The binder covers a stretch of β-sheet on the Cupin 2 conserved barrel domain protein from Desulfocurvibacter africanus, a surface that mixes aliphatic, aromatic and charged side chains. The binder itself is a 78-residue minibinder that lays two helices across these strands.

Target sequence: MSESQEKASSRPGPSRKIVVLEDSFRVTEMTLPPGGEVRPHRHTWMTDVFYGLAGELLLKVEGQEAFRLACGASAEVRPGLLHGARNVGADEGRFLLVQHGGRYDFVEPSEDMAE

Starting binder sequence: NKAIKRALKRIAKYFIKEFLENGGGSSDDDEEEVIEKVKRALEAVAKALKPNDPEVKEELREIEEEAAEEIRYYFKKK

Predicted starting complex, target first:
Amino acid sequence: MSESQEKASSRPGPSRKIVVLEDSFRVTEMTLPPGGEVRPHRHTWMTDVFYGLAGELLLKVEGQEAFRLACGASAEVRPGLLHGARNVGADEGRFLLVQHGGRYDFVEPSEDMAE
Amino acid sequence: NKAIKRALKRIAKYFIKEFLENGGGSSDDDEEEVIEKVKRALEAVAKALKPNDPEVKEELREIEEEAAEEIRYYFKKK
Repeated sequence: MSESQEKASSRPGPSRKIVVLEDSFRVTEMTLPPGGEVRPHRHTWMTDVFYGLAGELLLKVEGQEAFRLACGASAEVRPGLLHGARNVGADEGRFLLVQHGGRYDFVEPSEDMAE
Repeated sequence: NKAIKRALKRIAKYFIKEFLENGGGSSDDDEEEVIEKVKRALEAVAKALKPNDPEVKEELREIEEEAAEEIRYYFKKK
């Protein structure tokens, strides 16, 4: 059974391109195809700042109403908050992710707690 | 401030290269839209990392002017 057939049945994730990588902050360009998803996760120390470049994302943050991140808009997610994103548009979504304020990590919830 | 200046230069260079060589993420952008997107991205990074720092603001203005000139030159040749 080939991996390509299994991957074709799953919701696509983001493509990433590192623009800047420093000790205390990082900046990446992220691209999501239509229907693509950044799965729920949190960062222990870092603050995420999302800045829209193209398309439209629905950003979900624990304890907050969902945000629509369009071109030119920005949103901040403080450390510790579970968050995820989905490309709810018909076109490719592209955004800049600025992560700062501490050490990088990527913490996913258990399978039972994922949304 | 040196790491932040480096970041701003890298973002400007990255976007100029992406749009000039690879068509960017949106092929419908005109010259003014590309310049504005690059400026907005630079401002977002500067605001996130070091808000209200006069040295960063001065450097940002200079980087933005340089990026705009390069983008204008590209579109003038098209």

All structures and binding outcomes here are computed, and none has been checked by experiment.

On the binder's first helix, A3 and R6 meet target E22, while I4, A7, R10 and I11 cover target V20, F25 and V27. Further along, Y14 meets target V19 and E29, and F15 meets target L53. On the second helix, A41 and A44 lie against target Y51, and V45, A48 and L49 cover target F25, V49, V98 and H100. Each mutant is built from the running best, initially this design.

The first mutant combines I11D and E18V, which sharply lower predicted affinity relative to the running best. Binder I11 rests on target V27, whereas E18 has no steady partner. The mutant cannot be placed reliably on the target. Forcing a charged aspartate against a nonpolar strand is a likely cause, although the two substitutions are not separated.

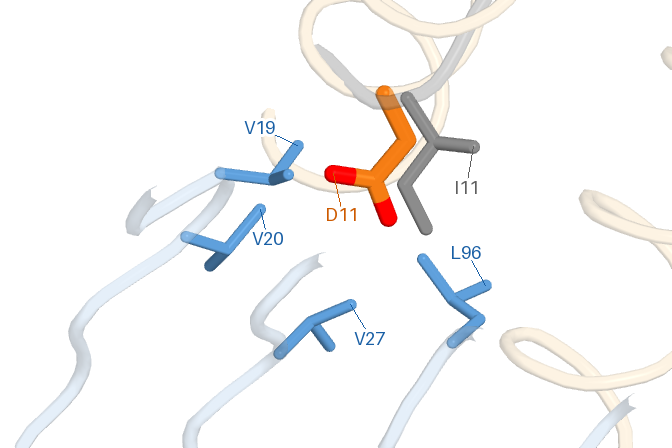
Binder I11D beside target V19, V20, V27 and L96, with the old side chain gray, the new one orange and target residues blue. Throughout, dashed lines are the polar contacts of just the one model drawn; the text follows the consensus of the predictions, so the two can differ.

Within the binder, A7I and K37F greatly decrease expected affinity. The methyl group of A7 fits against target V20 and F25, while K37 makes no lasting contact. No dependable complex emerges, perhaps because a branched isoleucine crowds a place where the helix runs close to the sheet.

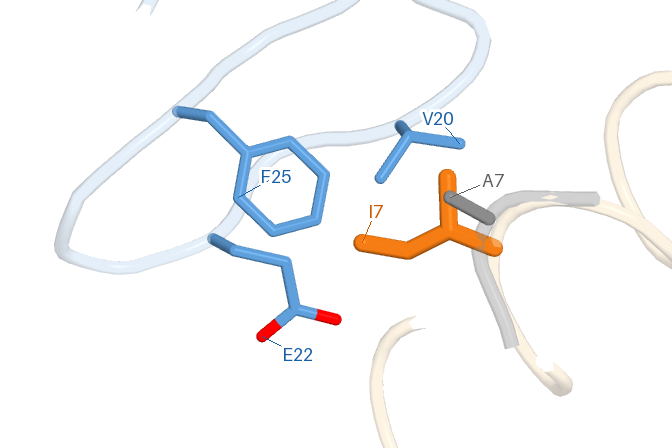
Binder A7I with target V20, E22 and F25.

The mutant with R10K, G25E and A41G is predicted to bind more tightly than the running best. Lysine keeps arginine's contact with target V20, binder position 25 stays out of the interface, and glycine only grazes target Y51 where alanine packs against it. These contacts do not explain the gain. All three substitutions are carried forward in the new running best.

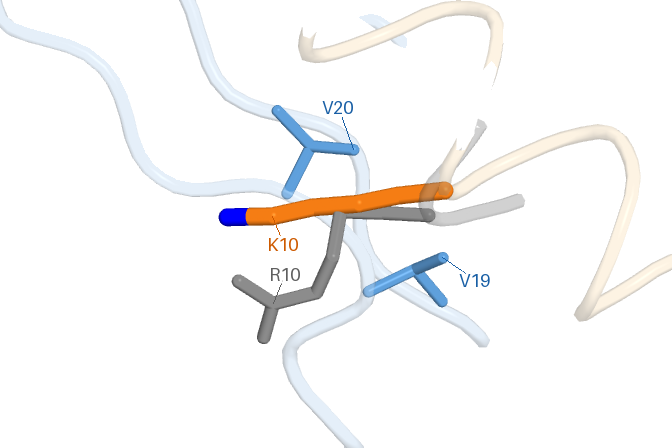
Binder R10K with target V19 and V20.

For A7I with E25L, the computed verdict is strongly unfavorable. Binder A7 sits against target V20 and F25, E25 has no stable contact, and the mutant finds no convincing placement. Since A7I has now fared badly with two different companions, suspicion falls on the added bulk at position 7.

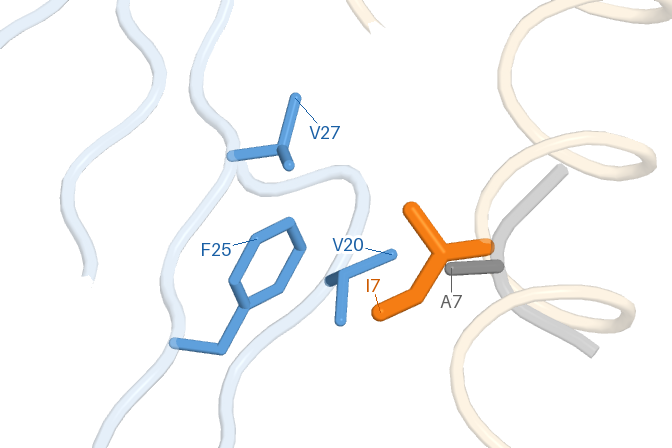
Binder A7I with target V20, F25 and V27.

Together, K10R, E25M and R40M are unfavorable for predicted binding. Either basic residue at binder position 10 lies on target V20, position 25 remains free, and position 40 still just brushes target Y51. The contacts offer no explanation, and the return to arginine cannot be blamed alone.

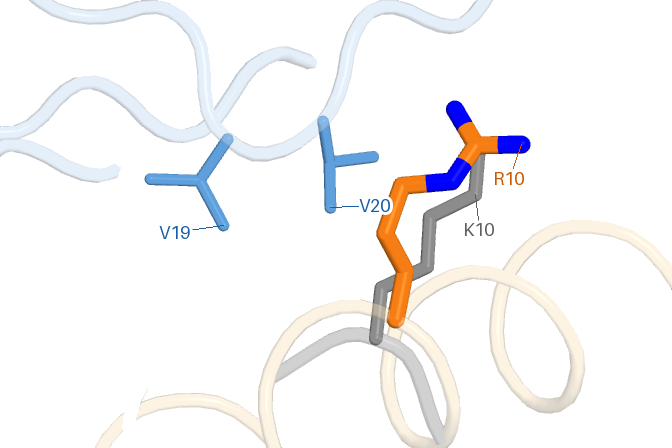
Binder K10R with target V19 and V20.

Against the running best, I4L, A7Q and G41H lower modelled affinity by a wide margin. Binder Q7 gains a hydrogen bond to target E22, and H41 gains one to target Y51. However, Q7 gives up alanine's contact with target V20, L4 loses isoleucine's hold on target F25, and A3 leaves target E22 and F25. The new hydrogen bonds apparently cannot repay the lost packing at the start of the helix.

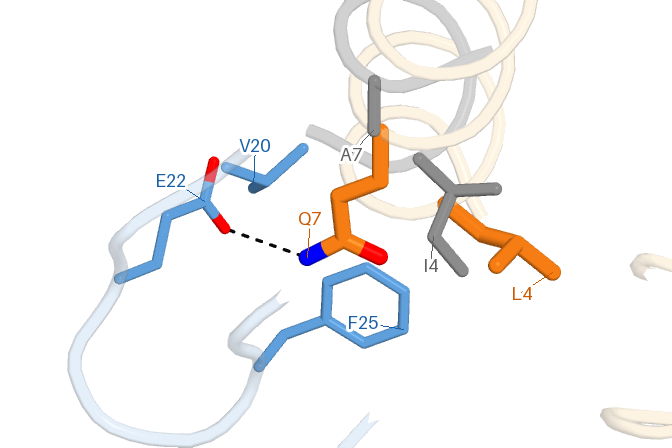
Binder A7Q and I4L with target V20, E22 and F25.

Introducing E18R and G41A decreases the binder's predicted affinity. In the running best, E18 forms a salt bridge with target R94 while lying near the like-charged target E29. Arginine reverses the arrangement, pairing with target E29 but approaching two positive residues, target K17 and R94, which may be the poorer bargain. Binder A41 makes only glancing contacts, and the packing of Y14 and F15 shifts.

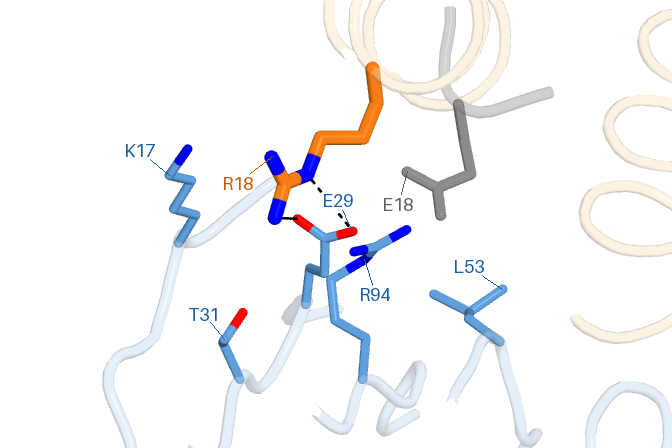
Binder E18R with target K17, E29, L53 and R94.

The mutant carrying Y14D and E18K is expected to bind far more loosely than the running best. Binder Y14 spreads across target V19, E29, L53 and L96 and hydrogen-bonds to that glutamate, while E18 pairs with target R94. The mutant has no trustworthy binding mode. It plausibly suffers both from losing the ring and from setting like charges near target E29 and R94.

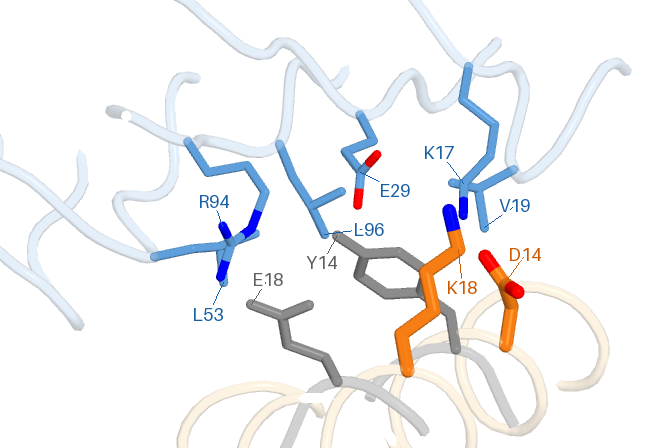
Binder Y14D and E18K with target V19, E29, L53, R94 and L96.

For I11R, R40V and A48I, the prediction is heavily unfavorable. Binder I11 covers target V19, V20 and V27, and R40 skims target Y51. Binder A48 nestles against target V49 and V98, with a backbone hydrogen bond to target H100. The mutant's position is unresolved, and either a charge among the valines or extra bulk at position 48 could be responsible.

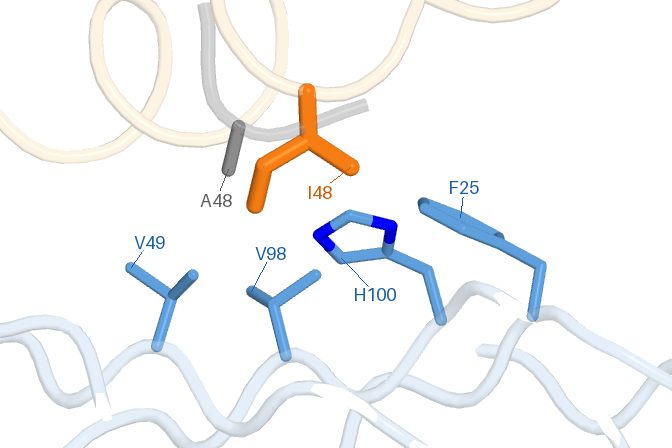
Binder A48I with target F25, V49, V98 and H100.

The combination of F15M, A44W and A48W is very unfavorable for modelled binding. Binder F15 contacts target Y51 and L96, and the two alanines lie against target Y51, V49 and V98. No reliable complex is obtained. Two tryptophans probably cannot fit where methyl groups face the sheet, though losing the phenylalanine may also matter.

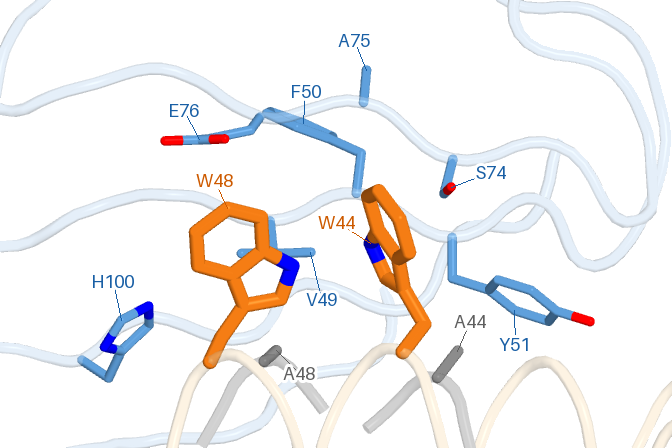
Binder A44W and A48W with target V49, Y51, S74 and H100.

With the running best as the baseline, N22R and V45I raise predicted affinity. Binder N22 has no regular partner, but the longer arginine forms a salt bridge with target E92 and lies along target R94, despite their shared charge. Isoleucine keeps valine's contact with target V98 and may fill the space better, while binder I11 loses touch with target V19 and V27. Either substitution could supply the gain, and both join the running best.

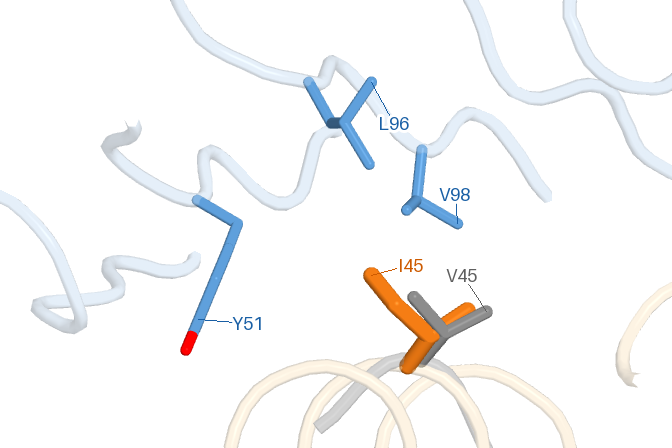
Binder V45I with target Y51, L96 and V98.

Within this updated binder, A7I and K37F again greatly decrease expected affinity. As before, A7 lies on target V20 and F25, K37 has no steady partner, and the mutant cannot be positioned with confidence. The gain made elsewhere does not rescue this pair.

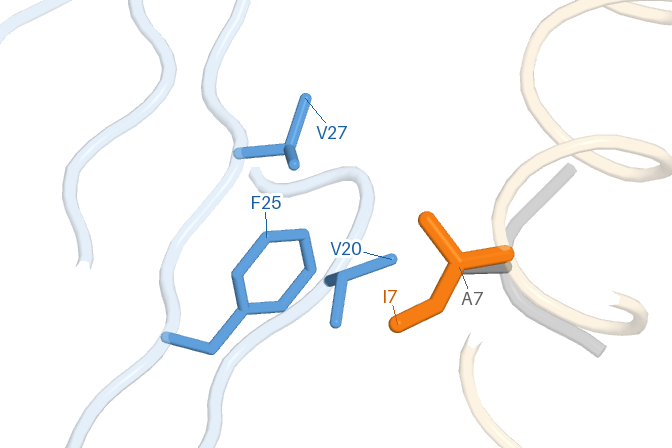
Binder A7I with target V20, F25 and V27.

The mutant with Y14W and A44I is predicted to bind more loosely than the running best. Tryptophan covers the same target residues as tyrosine but lacks its hydrogen bond to target E29. Isoleucine keeps target Y51 and adds target S74. Binder K37 gains contacts, yet A3, A48 and L49 lose target F25, V49 and V98, respectively. The larger side chains may shift the binder on the sheet, compounding the missing hydrogen bond.

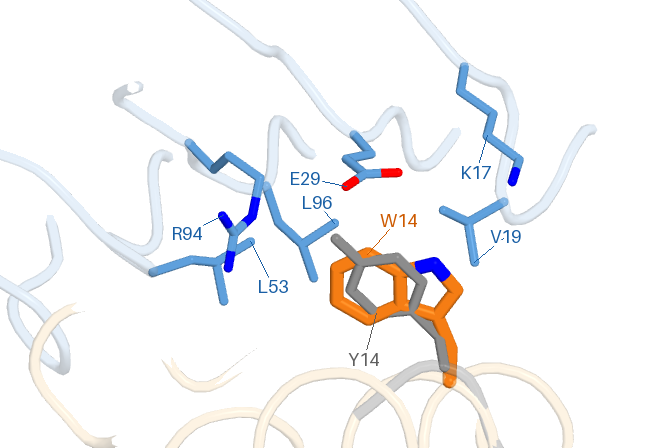
Binder Y14W with target V19, E29, L53 and L96.

For A7I with R40N, the computed verdict is unfavorable. Here the complex holds together, with I7 keeping target V20 and F25 and adding target E22. Its neighbors lose out, as binder A3 leaves target E22 and F25, and I4 also leaves that ring. Position 40 remains marginal. This suggests that isoleucine can be accommodated, but by displacing the start of the helix.

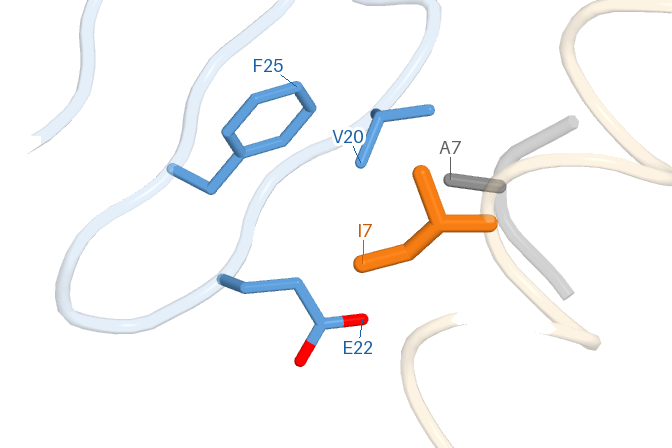
Binder A7I with target V20, E22 and F25.

Together, R22K, K37R and A48L are strongly unfavorable for predicted binding. Lysine loses arginine's salt bridge to target E92 while staying near the positive target R94, and binder position 37 remains unengaged. Leucine keeps target V49 but loses the backbone hydrogen bond to target H100. Binder A3 and L49 also lose target F25 and V98, respectively. Both shorter reach at position 22 and crowding at position 48 are plausible causes.

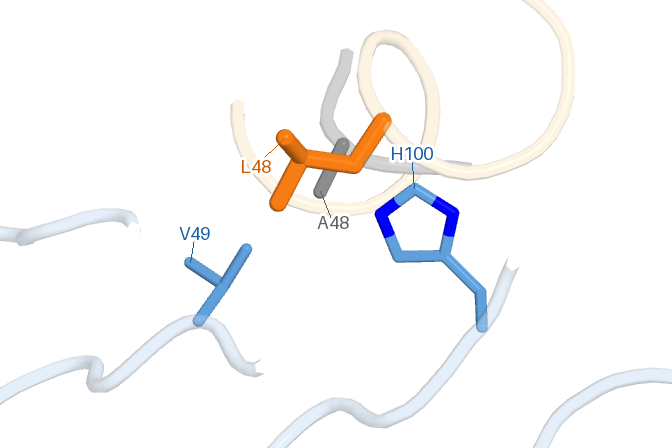
Binder A48L with target V49 and H100.

Relative to the running best, E18L, R40G and L49M lower modelled affinity. Binder L18 retains contact with target L53 but cannot make glutamate's salt bridge to target R94. Binder M49 keeps target F25 but loses target V98, and position 40 hardly touches the target either way. Relieving the repulsion from target E29 seems insufficient to offset these losses.

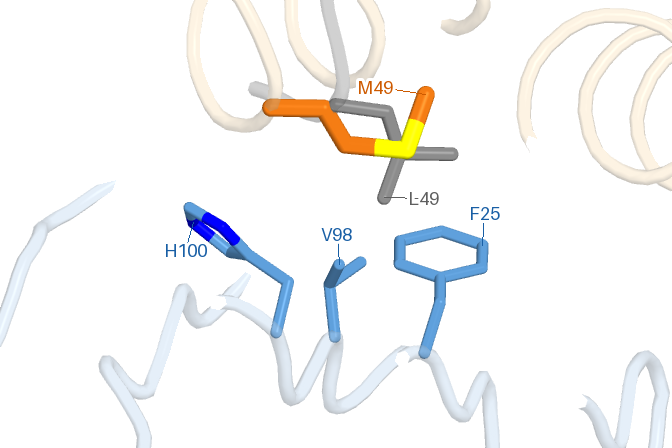
Binder L49M with target F25, V98 and H100.

The best design overall carries R10K, N22R, G25E, A41G and V45I. Its interface is modelled with confidence, and it is predicted to bind far better than the starting design.

Final binder sequence: NKAIKRALKKIAKYFIKEFLERGGESSDDDEEEVIEKVKRGLEAIAKALKPNDPEVKEELREIEEEAAEEIRYYFKKK

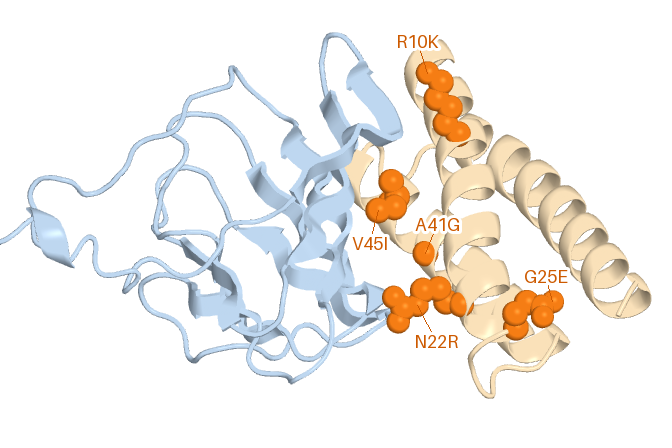
The whole final complex, with the target pale blue, the binder pale orange and side chains that differ from the start shown as orange spheres.

On this target, the predictions favor close nonpolar packing edged by well-placed charges. On the binder's first helix, that means I4, a small A7 and a hydrophobic I11 over target F25 and V20, followed by the aromatic Y14, F15 and F19 around target L53, with the tyrosine also hydrogen-bonding to target E29. Binder R6, E18 and R22 supply salt bridges to target E22, R94 and E92, respectively. On the second helix, small residues are favored at positions 41, 44 and 48, facing target Y51, V49 and H100, with aliphatic I45 and L49 against target V98.

Because every mutant combines substitutions, these preferences are inferences. The predictions argue against enlarging binder positions 7, 44 or 48, putting a charge at 11 or 14, or giving up the salt bridges at 18 and 22.